Side-chain replacements at a nanobody interface

The target is the large polyvalent protein-associated domain-containing protein from Bacillota.

Target sequence: MLTHEKVLKVFGPYLDADPDYEVVKTSRGYTLLAWNNRREEWFSAEFCKTPEDLRDALLDAYVNYLEYVVTDEDRDPTKPEMREIQKKRQAMYAECMKEGL

Starting nanobody, numbered sequentially along its chain: EVQLLESGGGLVQPGGSLRLSCAASGFIFDLYAMSWVRQAPGKGPEWVSGIMAASGSAYYADSVQGRFTISRDNSKNTLYLQMNSLRAEDTAVYYCARVRRFGRGIIFSLDGVGSRGQGTLVTVSS

All structures and effects here come from a predictive model rather than measurement, and real binding may differ.

Trial 1 changes Gly26 to Gln in the binder's CDR1 and is predicted to be harmless. Glycine only grazes target Met82, whereas glutamine hydrogen bonds to target Lys79. The extra bond brings no clear advantage, so the starting design remains the baseline, the best design so far.

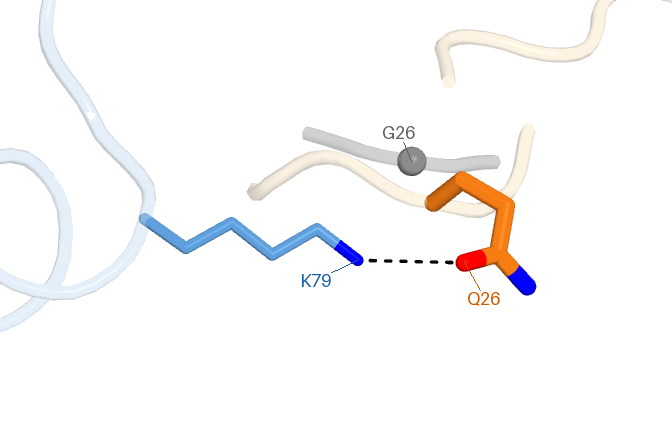
Gly26 to Gln, with the old residue in gray, the new one in orange and target Lys79 in blue. Throughout, dashed lines are the polar contacts of just the one model drawn; the text follows the consensus of the predictions, so the two can differ.

Trial 2, Phe102 to Glu in CDR3, is also predicted to be harmless. The ring hardly reaches target Glu73, and glutamate finds no lasting partner, suggesting that phenylalanine contributes little here. The baseline stands.

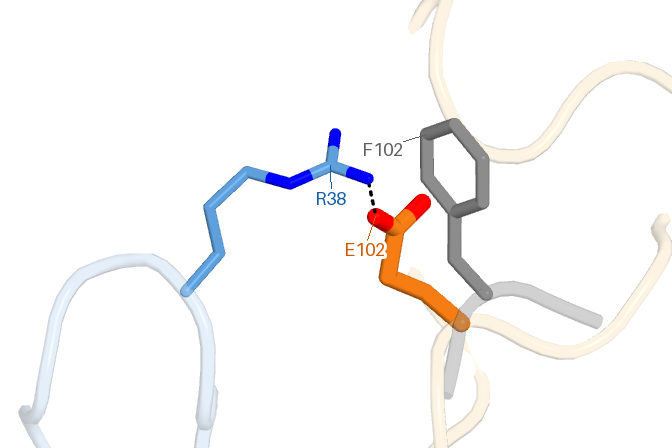
Phe102 to Glu, shown with target Arg38.

Trial 3 changes Ala53 to Tyr in CDR2, a replacement predicted to be very harmful. Alanine lightly touches target Asp60, but with tyrosine the nanobody cannot be placed confidently. There may be too little room for a ring. Alanine stays.

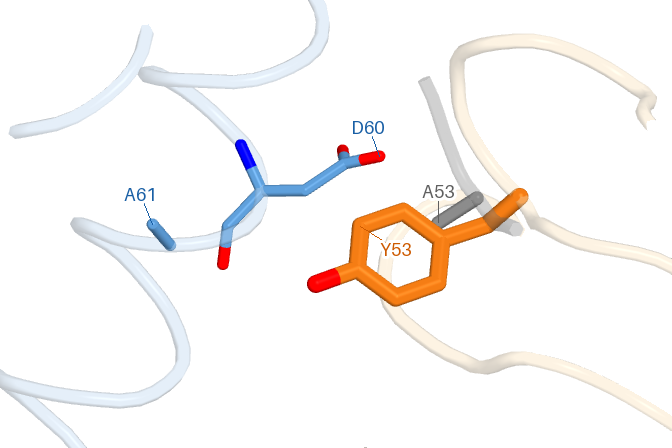
Ala53 to Tyr, shown with target Asp60 and Ala61.

In trial 4, Phe102 to Tyr is predicted to be harmless. Where phenylalanine skims target Glu73, tyrosine, with its added hydroxyl, rests against target Arg38 and hydrogen bonds to it. These contacts yield no overall gain, and the replacement is not kept.

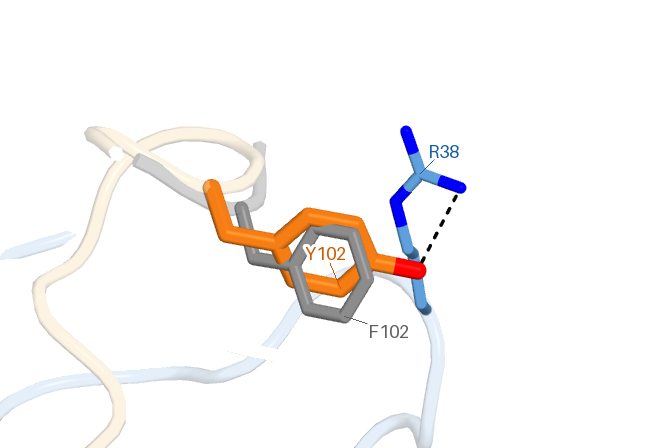
Phe102 to Tyr, shown with target Arg38.

Trial 5 takes Ala54 to Arg in CDR2, and the predicted effect is very harmful. Alanine sits against target Asp56 while its backbone hydrogen bonds to target Asp60. Arginine might seem suited to these acids, yet it leaves no reliable binding arrangement. Repulsion from nearby target Arg89 is one possible reason. The baseline is unchanged.

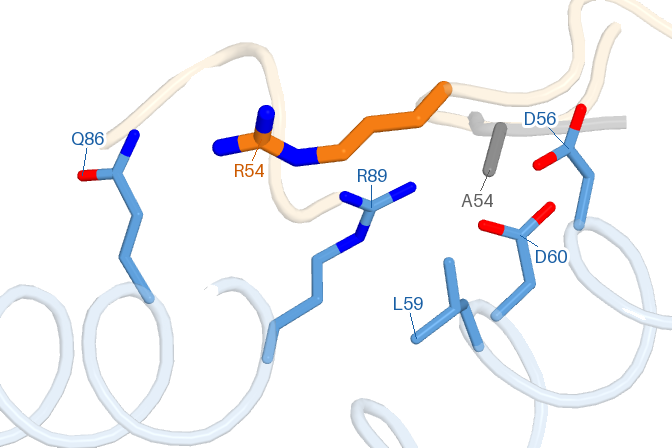
Ala54 to Arg, shown with target Asp56, Asp60 and Arg89.

Trial 6 combines Asp30 to His in CDR1 with Gly103 to His and Arg104 to Leu in CDR3, and is predicted to be harmful. His30 turns a slight contact with target Gln86 into a hydrogen bond. His103 bonds to target Glu73, as the glycine backbone did, and touches target Tyr68. Leu104 meets target Tyr21 and Asn64 but gives up arginine's salt bridges to target Asp18 and Asp20, while binder Tyr32 loses target Glu67. The losses may outweigh the gains, though no single replacement can be blamed. All are dropped.

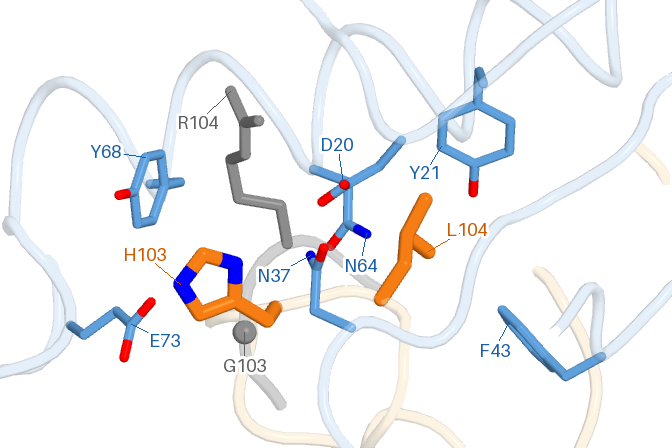
Arg104 to Leu and Gly103 to His, shown with target Asp20, Tyr21, Asn64, Tyr68 and Glu73.

Trial 7, Arg101 to Asn in CDR3, is predicted to be helpful. Arginine lies against target Asn64 and Glu67, forming a salt bridge with the latter. Asparagine holds Glu67 through a hydrogen bond instead, and binder Arg104 gains a bond to target Asn64. A compact polar side chain may let the loop settle better against this helix. This design becomes the baseline.

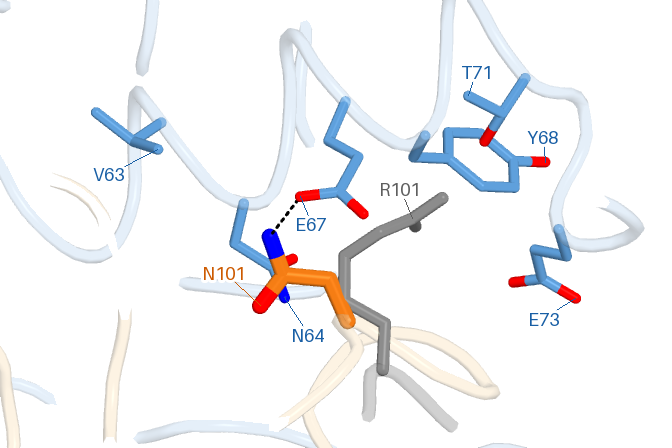
Arg101 to Asn, shown with target Asn64, Glu67 and Tyr68.

For trial 8, Ala54 to Ser, the prediction is a harmless change. Serine preserves alanine's contacts and adds hydrogen bonds to target Asp60 and Arg89. The hydroxyl may simply be trading bonds to water for bonds to protein. The baseline keeps alanine.

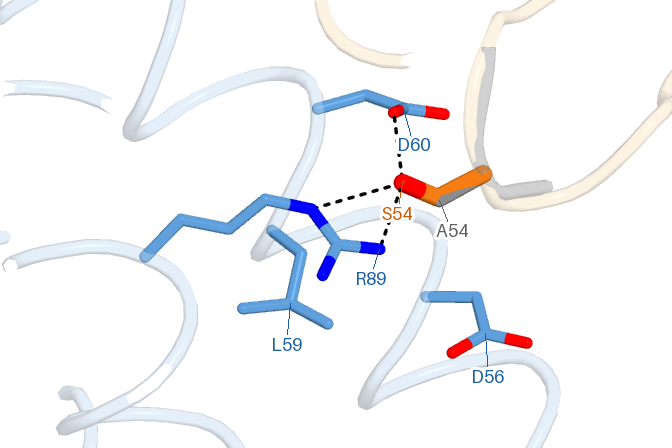
Ala54 to Ser, shown with target Asp56, Asp60 and Arg89.

Trial 9 changes Ile106 to Tyr in CDR3 and is predicted to be harmless. Isoleucine touches target Asn36, while tyrosine leans on target Arg38 and hydrogen bonds to it. The exchange appears even and is not carried forward.

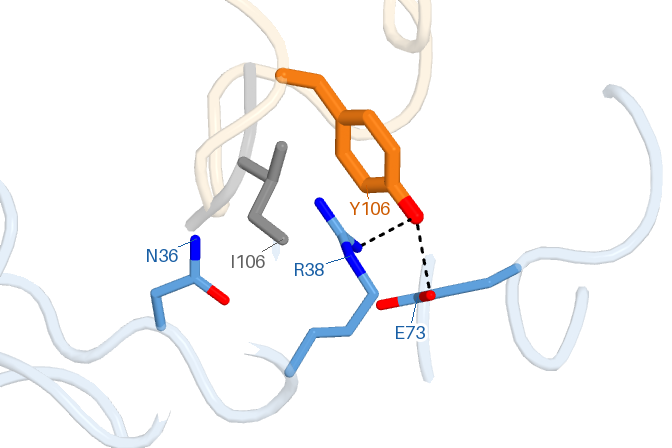
Ile106 to Tyr, shown with target Asn36, Arg38 and Glu73.

In trial 10, Phe102 to Asn is predicted to be helpful. Asparagine contacts target Glu73 more fully than the ring did, and the backbone at binder positions 102 and 103 now hydrogen bonds to target Asn64. Binder Arg104 gains a salt bridge to target Glu73 and loses one to target Asp18. The benefit may therefore come from a rearrangement of the loop. Asn102 joins Asn101 in the baseline.

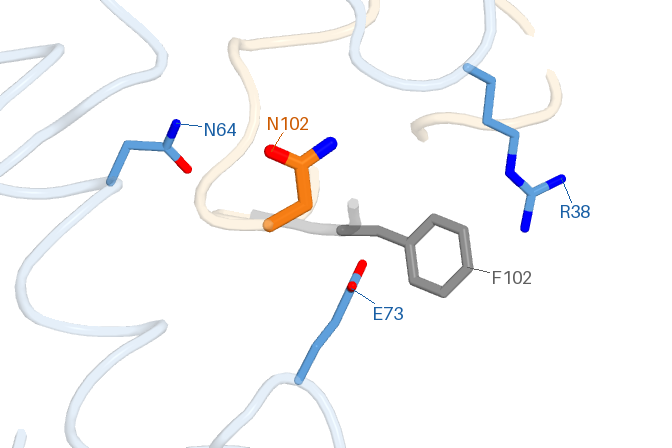
Phe102 to Asn, shown with target Arg38, Asn64 and Glu73.

Trial 11 returns Asn101 to Arg, which is predicted to be very harmful. Arginine bonds to the backbone of target Asn64 and touches target Tyr68, but loses asparagine's hold on target Glu67. The backbone bonds from binder positions 102 and 103 to Asn64 also vanish, as does the salt bridge from binder Arg104 to target Glu73. The long side chain seems to suit the rearranged loop especially poorly, and Asn101 stays.

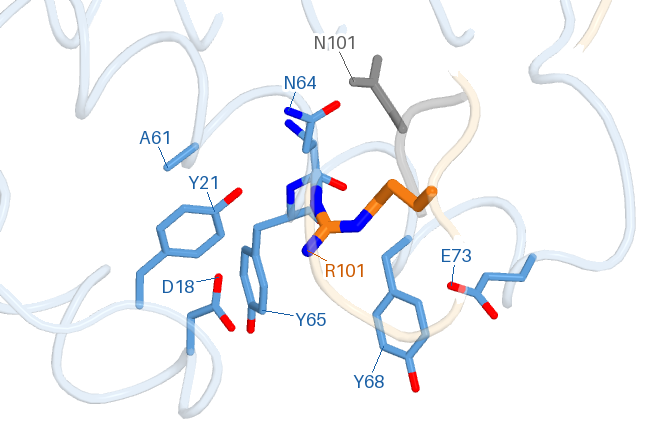
Asn101 to Arg, shown with target Asn64, Tyr68 and Glu73.

Trial 12, Gly105 to Tyr in CDR3, is predicted to be harmful. Glycine only brushes the surface, whereas tyrosine contacts target Asp20, Trp35, Asn36 and Phe43 and bonds to the target backbone. Elsewhere, binder Asn102 loses its bond to target Asn64, and binder Leu31 leaves target Ile85. The loop may need glycine's flexibility, though the contacts alone do not explain the result. Glycine is retained.

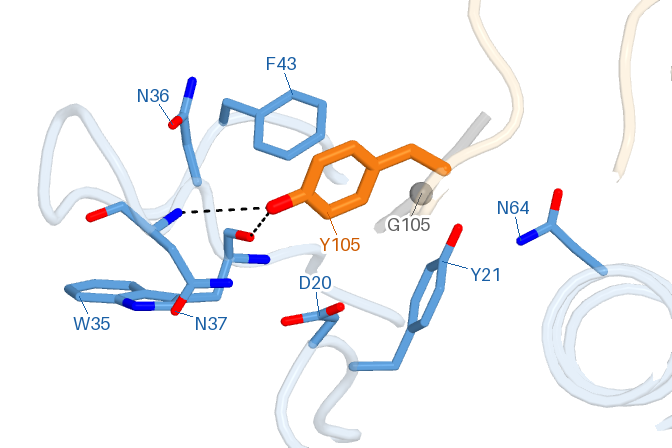
Gly105 to Tyr, shown with target Asp20, Trp35, Asn36 and Phe43.

Trial 13 joins Asp30 to Gln and Tyr32 to Glu in CDR1 with Ala53 to Arg in CDR2. Together they are predicted to be very harmful. In the baseline, binder Asp30 forms a salt bridge with target Arg89 and binder Tyr32 bonds to target Glu67, but the variant has no trustworthy placement. Glu32 could repel that glutamate, and Arg53 could crowd target Asp60, although neither effect is isolated. The set is discarded.

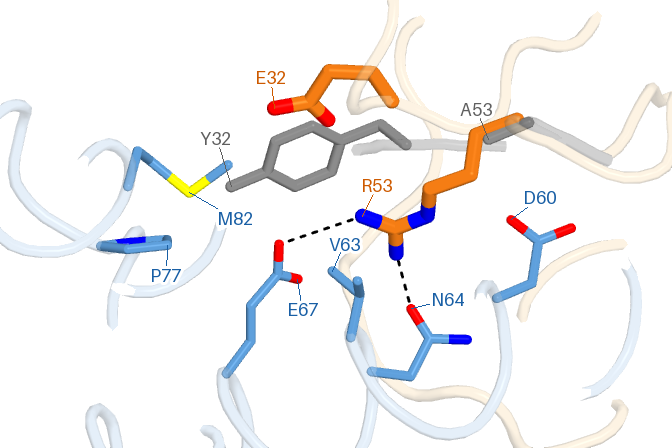
Ala53 to Arg and Tyr32 to Glu, shown with target Asp60, Glu67 and Met82.

Trial 14 changes Phe27 to Met in CDR1, plus Arg98 to His and Asn102 to Gln in CDR3, with a predicted effect that is very harmful. Position 27 loses its nonpolar contact with target Met82, position 98 its salt bridge to target Asp76, and position 102 its backbone bond to target Asn64. Binder Tyr32 also releases target Glu67. Any of these losses could matter, and the baseline stands.

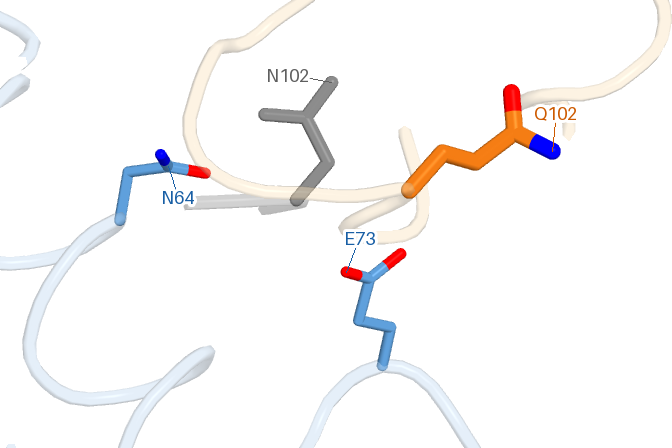
Asn102 to Gln, shown with target Asn64 and Glu73.

Trial 15 combines Ala54 to Ser in CDR2 with Gly103 to Leu and Ile106 to Glu in CDR3, and is predicted to be helpful. Ser54 again bonds to target Asp60 and Arg89. Leu103 gives up glycine's backbone bond to target Asn64 and scarcely meets the target, while position 106 shifts from target Asn64 to Phe43. Binder Arg100 gains a bond to the backbone of target Glu73, and binder Asn102 trades its bond to Asn64 for contact with target Glu67. Serine alone made no clear difference on an earlier baseline, so the gain may involve CDR3 or the combination. All three enter the baseline.

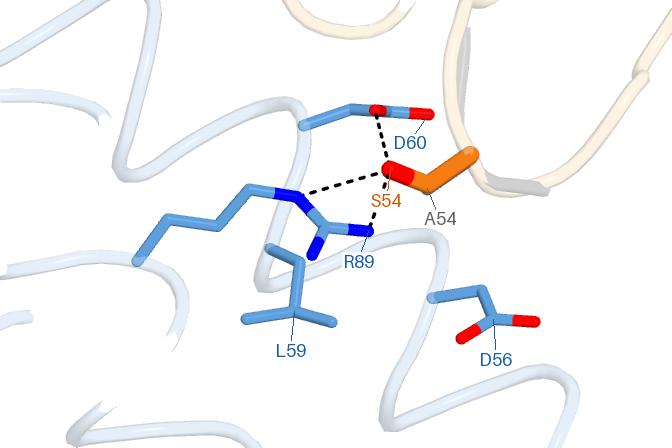
Ala54 to Ser, shown with target Asp56, Leu59, Asp60 and Arg89.

In trial 16, Ser54 to Tyr is predicted to be harmless. Tyrosine loses serine's side-chain hydrogen bonds but keeps the backbone bond to target Asp60 and lies against target Asp56, Leu59 and Arg89. Since a large ring fits, arginine's earlier penalty may reflect charge more than size, though the baselines differ. Serine stays.

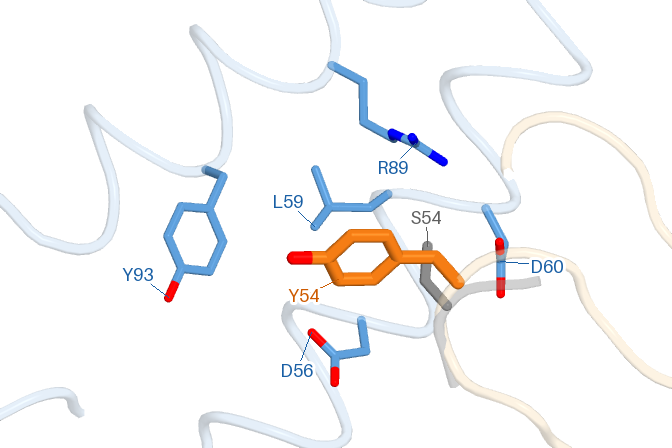
Ser54 to Tyr, shown with target Asp56, Leu59, Asp60 and Arg89.

The best design overall comes from trial 15 and is predicted to be far better than the start. It carries Ala54 to Ser, Arg101 to Asn, Phe102 to Asn, Gly103 to Leu and Ile106 to Glu.

Final sequence: EVQLLESGGGLVQPGGSLRLSCAASGFIFDLYAMSWVRQAPGKGPEWVSGIMASSGSAYYADSVQGRFTISRDNSKNTLYLQMNSLRAEDTAVYYCARVRNNLRGEIFSLDGVGSRGQGTLVTVSS

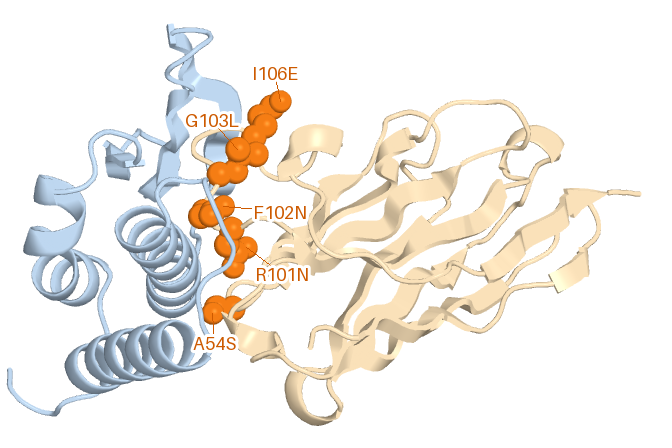
The final complex, with the target in pale blue, the binder in pale orange and side chains that differ from the start as orange spheres.

Against this target, the predictions favor a binder with nonpolar and aromatic side chains in CDR1: Phe27 and Ile28 on target Met82, Leu31 on target Val63, and Tyr32 bonded to target Glu67. In CDR2 they favor a small residue at 53, with Ser55 and Ser57 bonding to target Glu46 and the backbone bonding to target Asp60. Binder position 54 accepts alanine, serine or tyrosine.

In CDR3, the clearest predicted gains come from short, neutral asparagines at 101 and 102, facing the target from Asn64 to Glu73. The favored design also keeps Arg98 paired with target Asp76 and Arg104 with target Asp18 and Asp20, while position 106 is permissive. The predictions argue against bulk at binder positions 53 and 105, against arginine at 54 or 101 and, on the evidence of combined replacements only, against giving up Phe27, Tyr32, Arg98 or Arg104.